# A nanobody against TsaE, swap by swap

The starting design was a 112-residue nanobody (VHH) modelled against the tRNA threonylcarbamoyladenosine biosynthesis protein TsaE from unclassified Candidatus Gracilibacteria. All structures and outcomes here were computed rather than measured, and real binding may differ.

Target sequence, possibly a single domain of the protein: MQKNEQIFEISDEKSLENIVPKLKKGDKIFFYGDLGAGKTTFIRAILRKFFDDEKIIVRSPTYTYYQEYGDATHGKVFHFDLYRLDDLENFYLIGGDEIIQNSESIALIEWPEILGDSVQPTKKIFISYDENSGKRIFRIEENQ

Starting nanobody: EVQLVESGGGLVQAGGSLRLSCVASGITLGNGQQAWYRQPPGNERDWVATIIGGEERYADSVKGRFTVSRDNAKNTLYLQMNSLEPEDTATYYCWDAMNDIWGQGTLVTVSS

Residues are numbered sequentially along each chain, not by an antibody scheme.

The nanobody sat on the target with both its loops and its framework. In CDR1, Gln33 hydrogen-bonded to target Glu113. In CDR2, Ile52 lay against target Gly33, Asp34 and Trp111, while Arg57 met target Tyr83. In CDR3, Trp95, Met98 and Asp100 covered target strands bearing Tyr32, Lys124, Phe126 and Arg139.

Framework residues Tyr37, Glu44 and Arg45 engaged the target loop from Gly116 to Ser118, and Trp47 rested on target Asp86, Glu113 and Ile114. Binder Asp60 and Lys63 also met target Asp86, through a backbone hydrogen bond and a salt bridge respectively. This design was the first reference, meaning the best design so far, on which each variant was built and against which it was judged.

## CDR2 and CDR1 near target Tyr83 and Glu113

The R57F variant was expected to be a much weaker binder. Binder Arg57 had lain against target Tyr83 and hydrogen-bonded to its backbone. With phenylalanine there, the nanobody could not be placed reliably. A phenyl ring has no polar group to offer this loop, which may have been the problem. The reference was unchanged.

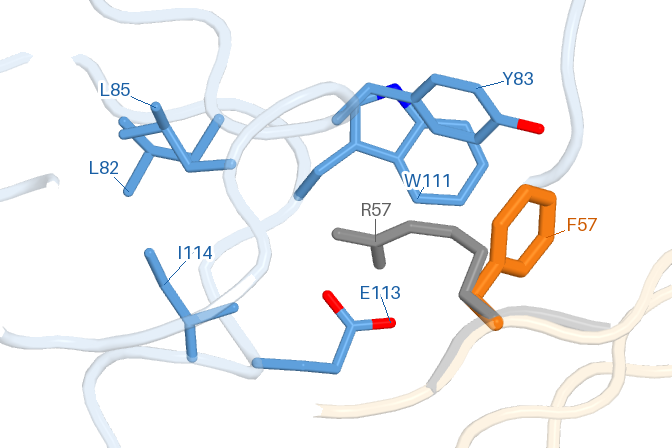
R57F laid onto the earlier design's pose, with the old side chain in gray, the new one in orange and target residues, including Tyr83, Trp111 and Glu113, in blue. Here and below, any dashes link polar atoms that lie close in one sampled model; the text follows the consensus of the predictions, so the two can differ.

Q33M was superior by the score and became the reference. The CDR1 glutamine's hydrogen bond to target Glu113 gave way to methionine packing against both Glu113 and target Tyr32. Elsewhere, binder Thr50 gained a hydrogen bond to Glu113, binder Trp95 reached target Phe126, and binder Asp100 settled against target Glu141. A flexible nonpolar chain probably suited the aromatic neighbour, while the glutamate still had a polar partner.

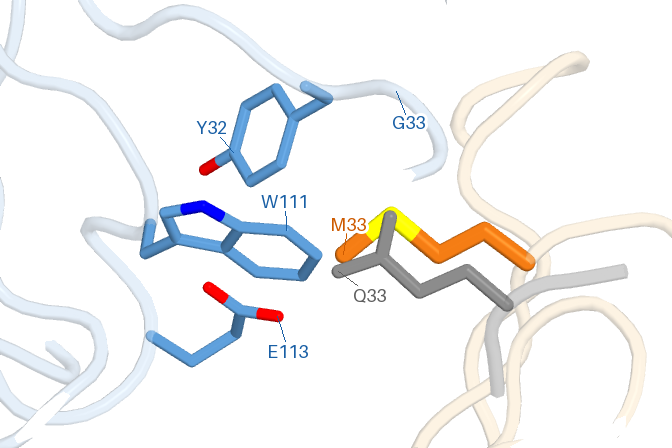
Q33M with target Tyr32, Gly33, Trp111 and Glu113.

## Loop positions near target Arg139, Asp34 and Asp86

N99V, made on the new Met33 reference, was expected to be a weaker binder and was dropped. Asparagine and valine alike only grazed target Arg139, but the neighbouring binder Met98 lost its packing on target Phe126. The branched valine may have acted indirectly, by shifting CDR3.

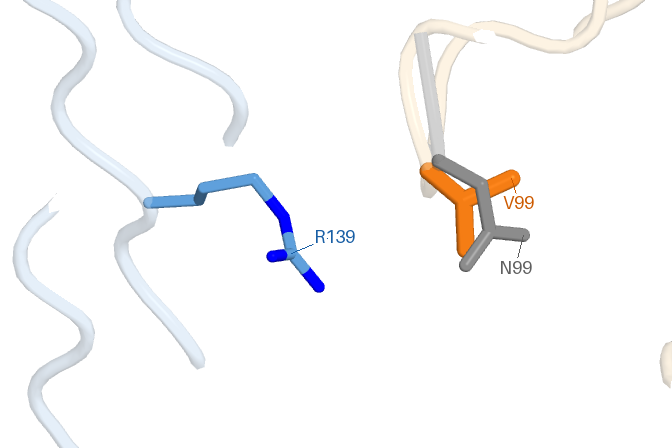
N99V beside target Arg139.

G53K in CDR2 came out inferior by the score. Glycine had made no consistent contact, whereas lysine lay against target Asp34 and formed a salt bridge with it. That apparent gain did not explain the result. Possibly the loop needed glycine's backbone freedom more than it needed a charge pair.

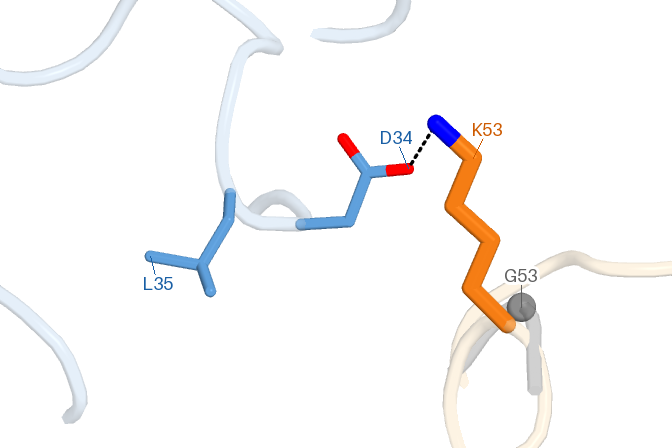
G53K with target Asp34 and Leu35.

With M98K, the nanobody was expected to be a weaker binder. The backbone at this CDR3 position kept its hydrogen bond to target Arg139, but the side chain no longer covered target Phe126. Lysine is about as long as methionine, yet its charged tip was probably a poorer match for an aromatic surface beside an arginine.

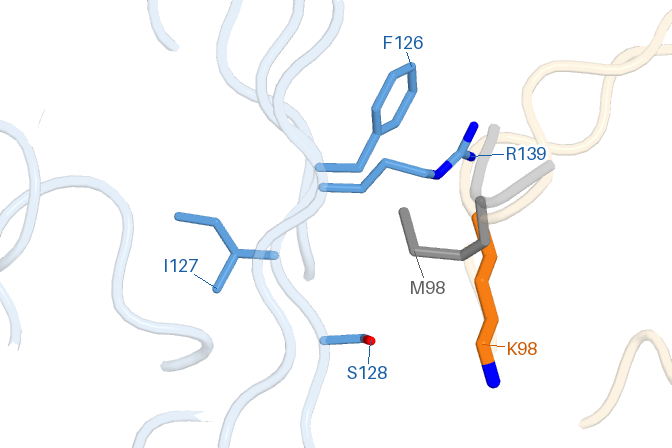
M98K with target Phe126, Ile127, Ser128 and Arg139.

Y58H was about level by the score, so the reference stood. Both tyrosine and histidine at this CDR2 position made only marginal contact with target Asp86, leaving little at the interface to gain or lose.

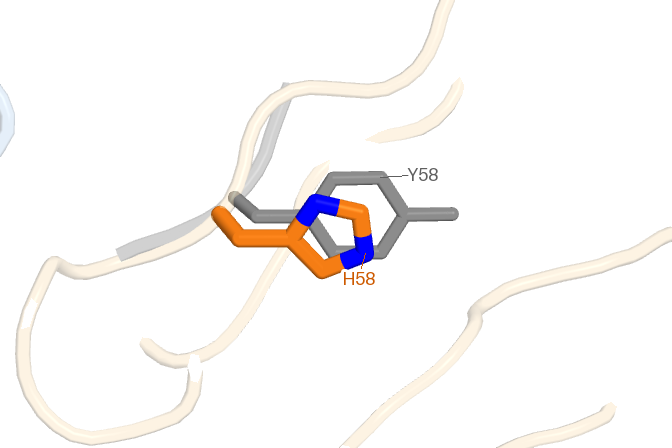
Y58H, with no target residue near enough to be drawn.

M98V was far inferior by the score. As with lysine, the backbone bond to target Arg139 survived and the packing on target Phe126 disappeared. Being nonpolar was evidently not enough, and methionine's reach seemed to matter as well. The contacts did not show why valine cost more than lysine, though branching next to the backbone could have strained the loop.

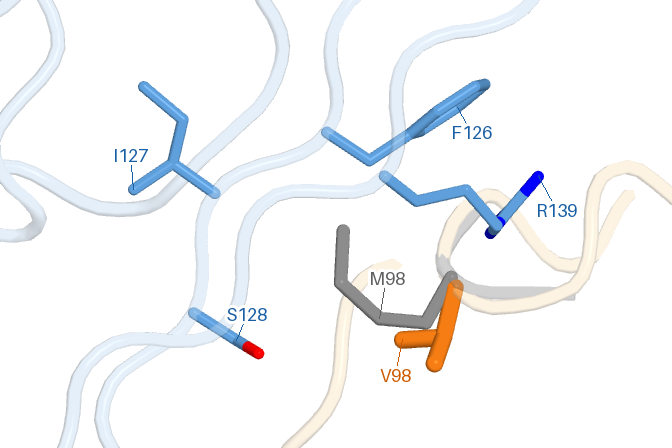
M98V among target Phe126, Ser128 and Arg139.

## The Glu113 helix and the strands around target Lys124

T50I was expected to make a much weaker binder. In the reference, the hydroxyl of CDR2 Thr50 hydrogen-bonded to target Glu113; with isoleucine, no dependable binding arrangement emerged. The swap put a larger hydrocarbon group in place of that hydroxyl, and plausibly crowded the glutamate while depriving it of a partner.

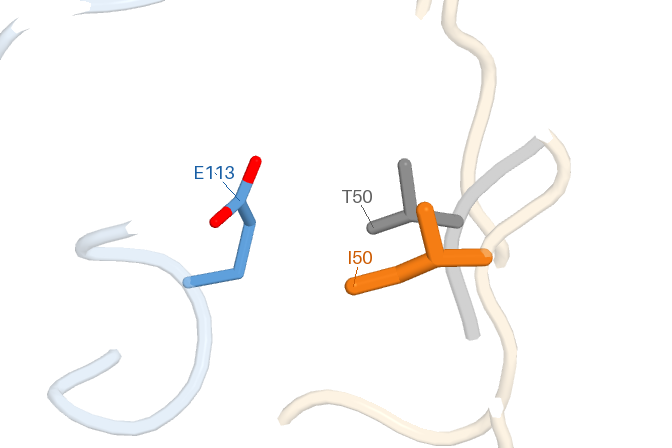
T50I beside target Glu113.

D100P proved far inferior by the score. Asp100 in CDR3 had formed salt bridges with target Lys3 and Lys124 and lain against target Phe126 and Glu141, despite sharing the latter's charge. The position of the proline variant on the target was uncertain. Proline both removes the charge and restricts the backbone, and these effects could not be separated.

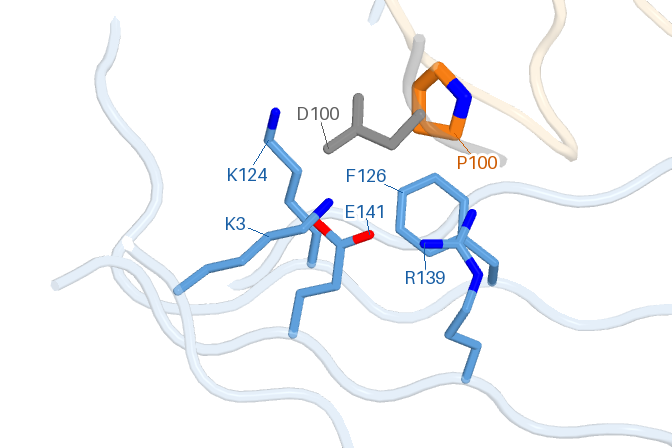
D100P with target Lys3, Lys124, Phe126, Arg139 and Glu141.

D100G, at the same position, was expected to be a weaker binder. Glycine gave up the salt bridges and the packing, leaving only faint contact with target Lys3 and Arg139. The loss was smaller than with proline, suggesting that the aspartate side chain was useful and that proline had added a backbone penalty.

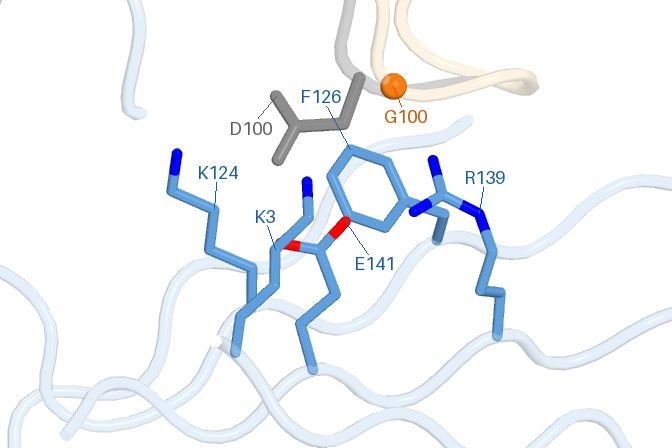
D100G among target Lys3, Lys124, Phe126 and Arg139.

R57K was inferior by the score. In the current reference, binder Arg57 lay against target Tyr83 and Trp111, bonded to the Tyr83 backbone and formed a salt bridge with target Glu113. Lysine kept the Tyr83 contacts and added a bond to the backbone of target Leu85, but lost Trp111 and the salt bridge. Binder Thr50 also let go of Glu113, binder Met98 moved from target Phe126 to Ser128, and binder Tyr37 gained contact with target Gly116. Positive charge alone apparently could not replace arginine's long reach and flat guanidinium group.

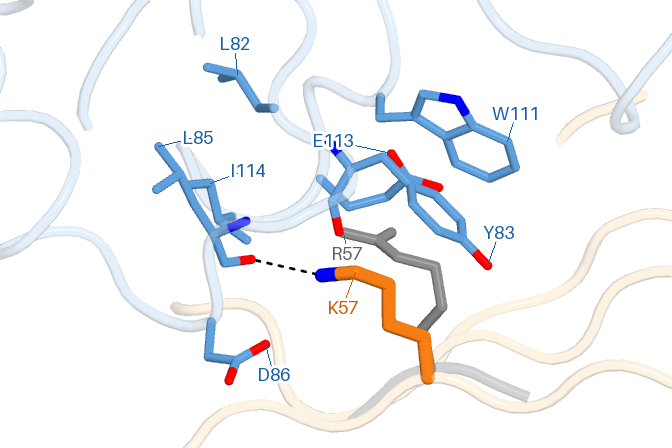
R57K with target Tyr83, Leu85, Trp111 and Glu113.

Y58M was expected to bind about as well as the reference and was not carried forward. Methionine, like tyrosine and histidine, only brushed target Asp86. Such different side chains behaving alike suggested that binder position 58 contributed little directly.

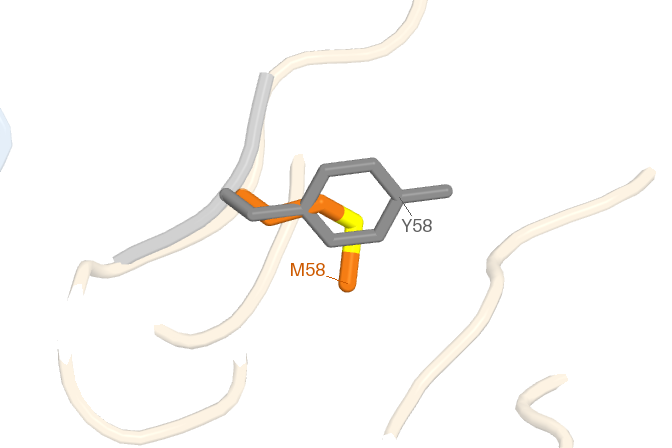
Y58M, without any target residue in drawing range.

D100E was far inferior by the score. Glutamate kept the salt bridge to target Lys124 and stayed near the like-charged target Glu141, but lost the bridge to target Lys3 and the packing on Phe126 and Glu141. The longer acid may have kept the repulsion without the close fit. That could be why it fared worse than glycine, although the contacts did not settle the point.

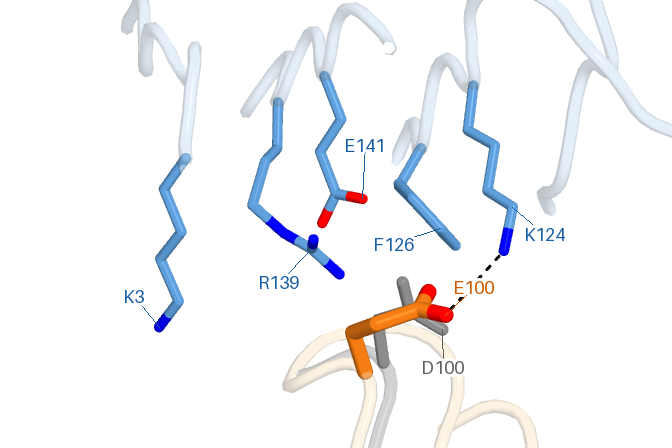
D100E with target Lys3, Lys124, Phe126 and Glu141.

## The target surface from Tyr83 to Leu88, and Phe126

A59Y was expected to be a stronger binder, and it joined Q33M in the reference. Alanine at this CDR2 position had hardly reached target Asp86. Tyrosine spread across target Asp86, Asp87, Leu88 and Ile114, and hydrogen-bonded to Asp87 and to the Leu88 backbone. A ring tipped with a hydroxyl seemed well suited to this partly acidic, partly nonpolar patch. The gain apparently outweighed losing the hydrogen bond from binder Glu44 to target Ser118 and the salt bridge from binder Asp100 to target Lys3.

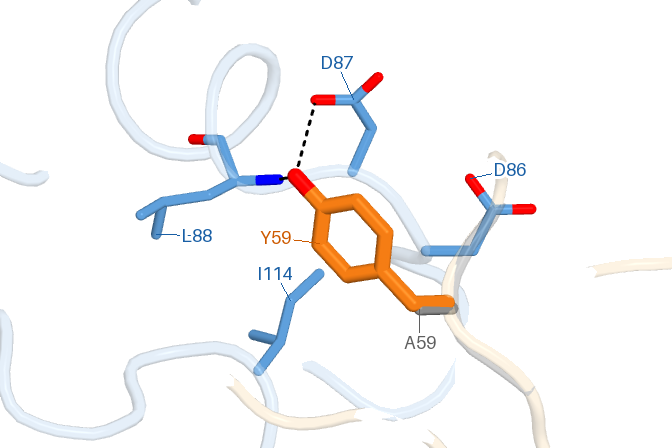
A59Y with target Asp86, Asp87, Leu88 and Ile114.

Against this reference, A97S was inferior by the score. Ala97 in CDR3 had rested on target Phe126, while serine instead made a backbone hydrogen bond to target Arg139. Binder Asp100 regained target Lys3, but binder Met98 came off Phe126 and binder Thr50 lost its bond to target Glu113. The new polar contacts seemed a poor trade for nonpolar cover on the phenylalanine.

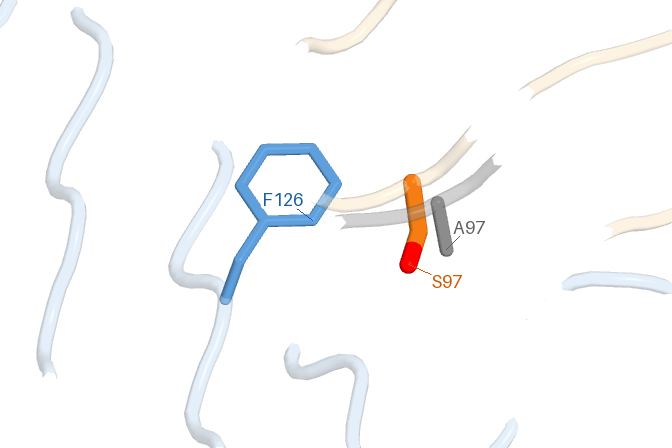
A97S beside target Phe126.

The R57Y variant was expected to be a much weaker binder. Binder Arg57 now lay against target Tyr83 and Trp111 and paired with target Glu113, whereas tyrosine yielded no trustworthy model of the complex. Together with the phenylalanine result, this suggested that a rigid, neutral ring did not suit the site, with or without a hydroxyl.

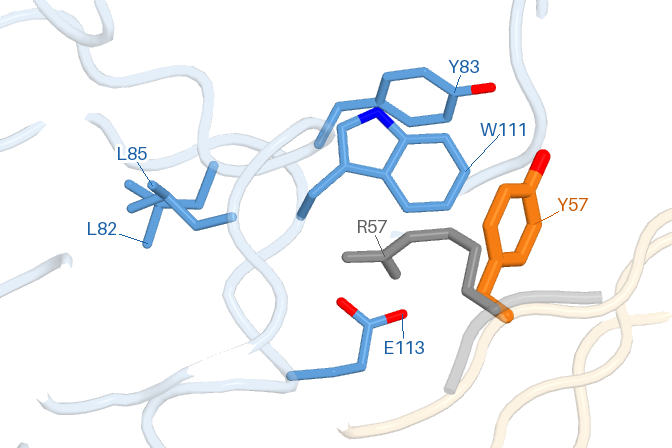
R57Y with target Leu82, Tyr83, Leu85, Trp111 and Glu113.

R57K, repeated with Tyr59 in place, was again inferior by the score. This time lysine touched both target Tyr83 and Trp111 and bonded to the Tyr83 backbone. The salt bridge to target Glu113 was still lost, as was the bond from binder Thr50 to that residue. Since both lysine variants shared these losses, poorer engagement of Glu113 was the likeliest explanation.

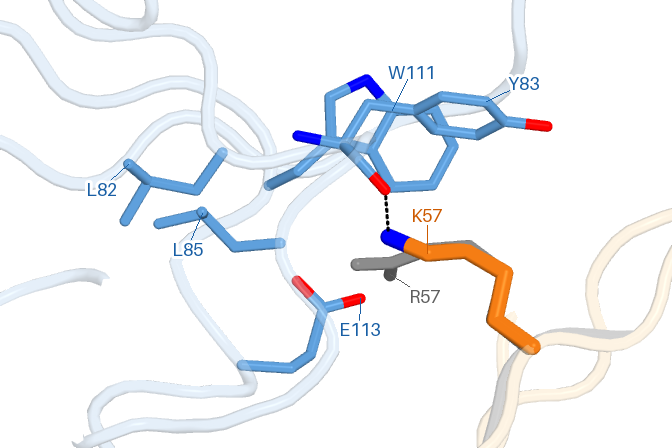
R57K among target Tyr83, Leu85, Trp111 and Glu113.

Y59R was expected to give a weaker binder. Arginine only skimmed target Asp86, giving up the tyrosine's packing and its hydrogen bonds to target Asp87 and Leu88. Binder Glu44 recovered target Ser118 and binder Asp100 recovered target Lys3, without making up the difference. No salt bridge formed with the nearby aspartates, so fit appeared to matter more here than opposite charge.

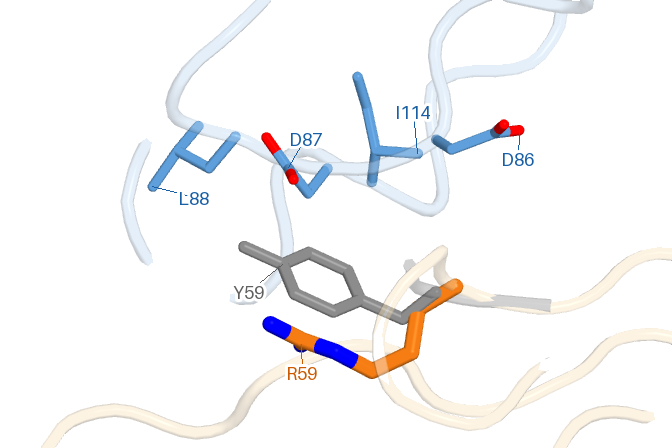
Y59R with target Asp86, Asp87, Leu88 and Ile114.

## The whole interface

The best design overall was Q33M+A59Y. It was far superior to the start by the score, and its interface was predicted with confidence.

Final sequence: EVQLVESGGGLVQAGGSLRLSCVASGITLGNGMQAWYRQPPGNERDWVATIIGGEERYYDSVKGRFTVSRDNAKNTLYLQMNSLEPEDTATYYCWDAMNDIWGQGTLVTVSS

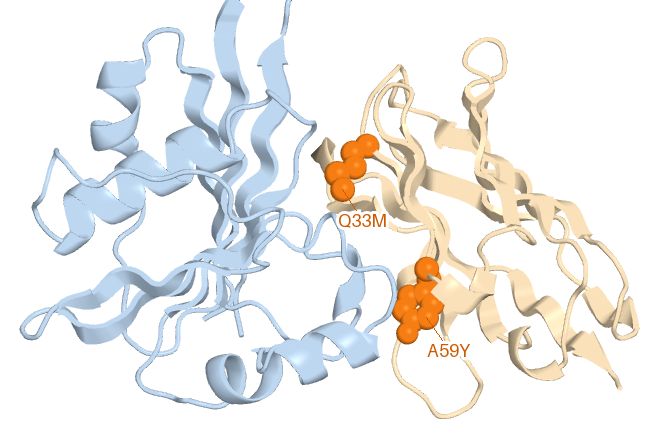
The whole final complex, with the target in pale blue, the binder in pale orange and the side chains from Q33M+A59Y as orange spheres.

Around target Glu113, the predictions favored a binder with a flexible nonpolar methionine at 33, a small hydrogen-bonding threonine at 50 and an arginine at 57 to supply the salt bridge. At binder position 59 they favored tyrosine, which could both pack and hydrogen-bond on target Asp87 and Leu88. Over target Phe126 they preferred a CDR3 with a small nonpolar Ala97, a long nonpolar Met98 and a short acidic Asp100 paired with target Lys124. Binder Glu44, Arg45, Trp47, Ile52, Asp60, Lys63 and Trp95 also carried the modelled interface but were never varied, while position 58 tolerated both replacements tried.

The predictions argued against aromatic rings or lysine at binder position 57, isoleucine at 50, arginine at 59, serine at 97, lysine or valine at 98, and proline, glycine or glutamate at 100. They also favored keeping Gly53 and Asn99 over the swaps tried, although neither made much contact. In general, they rewarded side chains whose length and shape fitted the target surface, and gave no reward for simply placing a positive charge beside a target acid.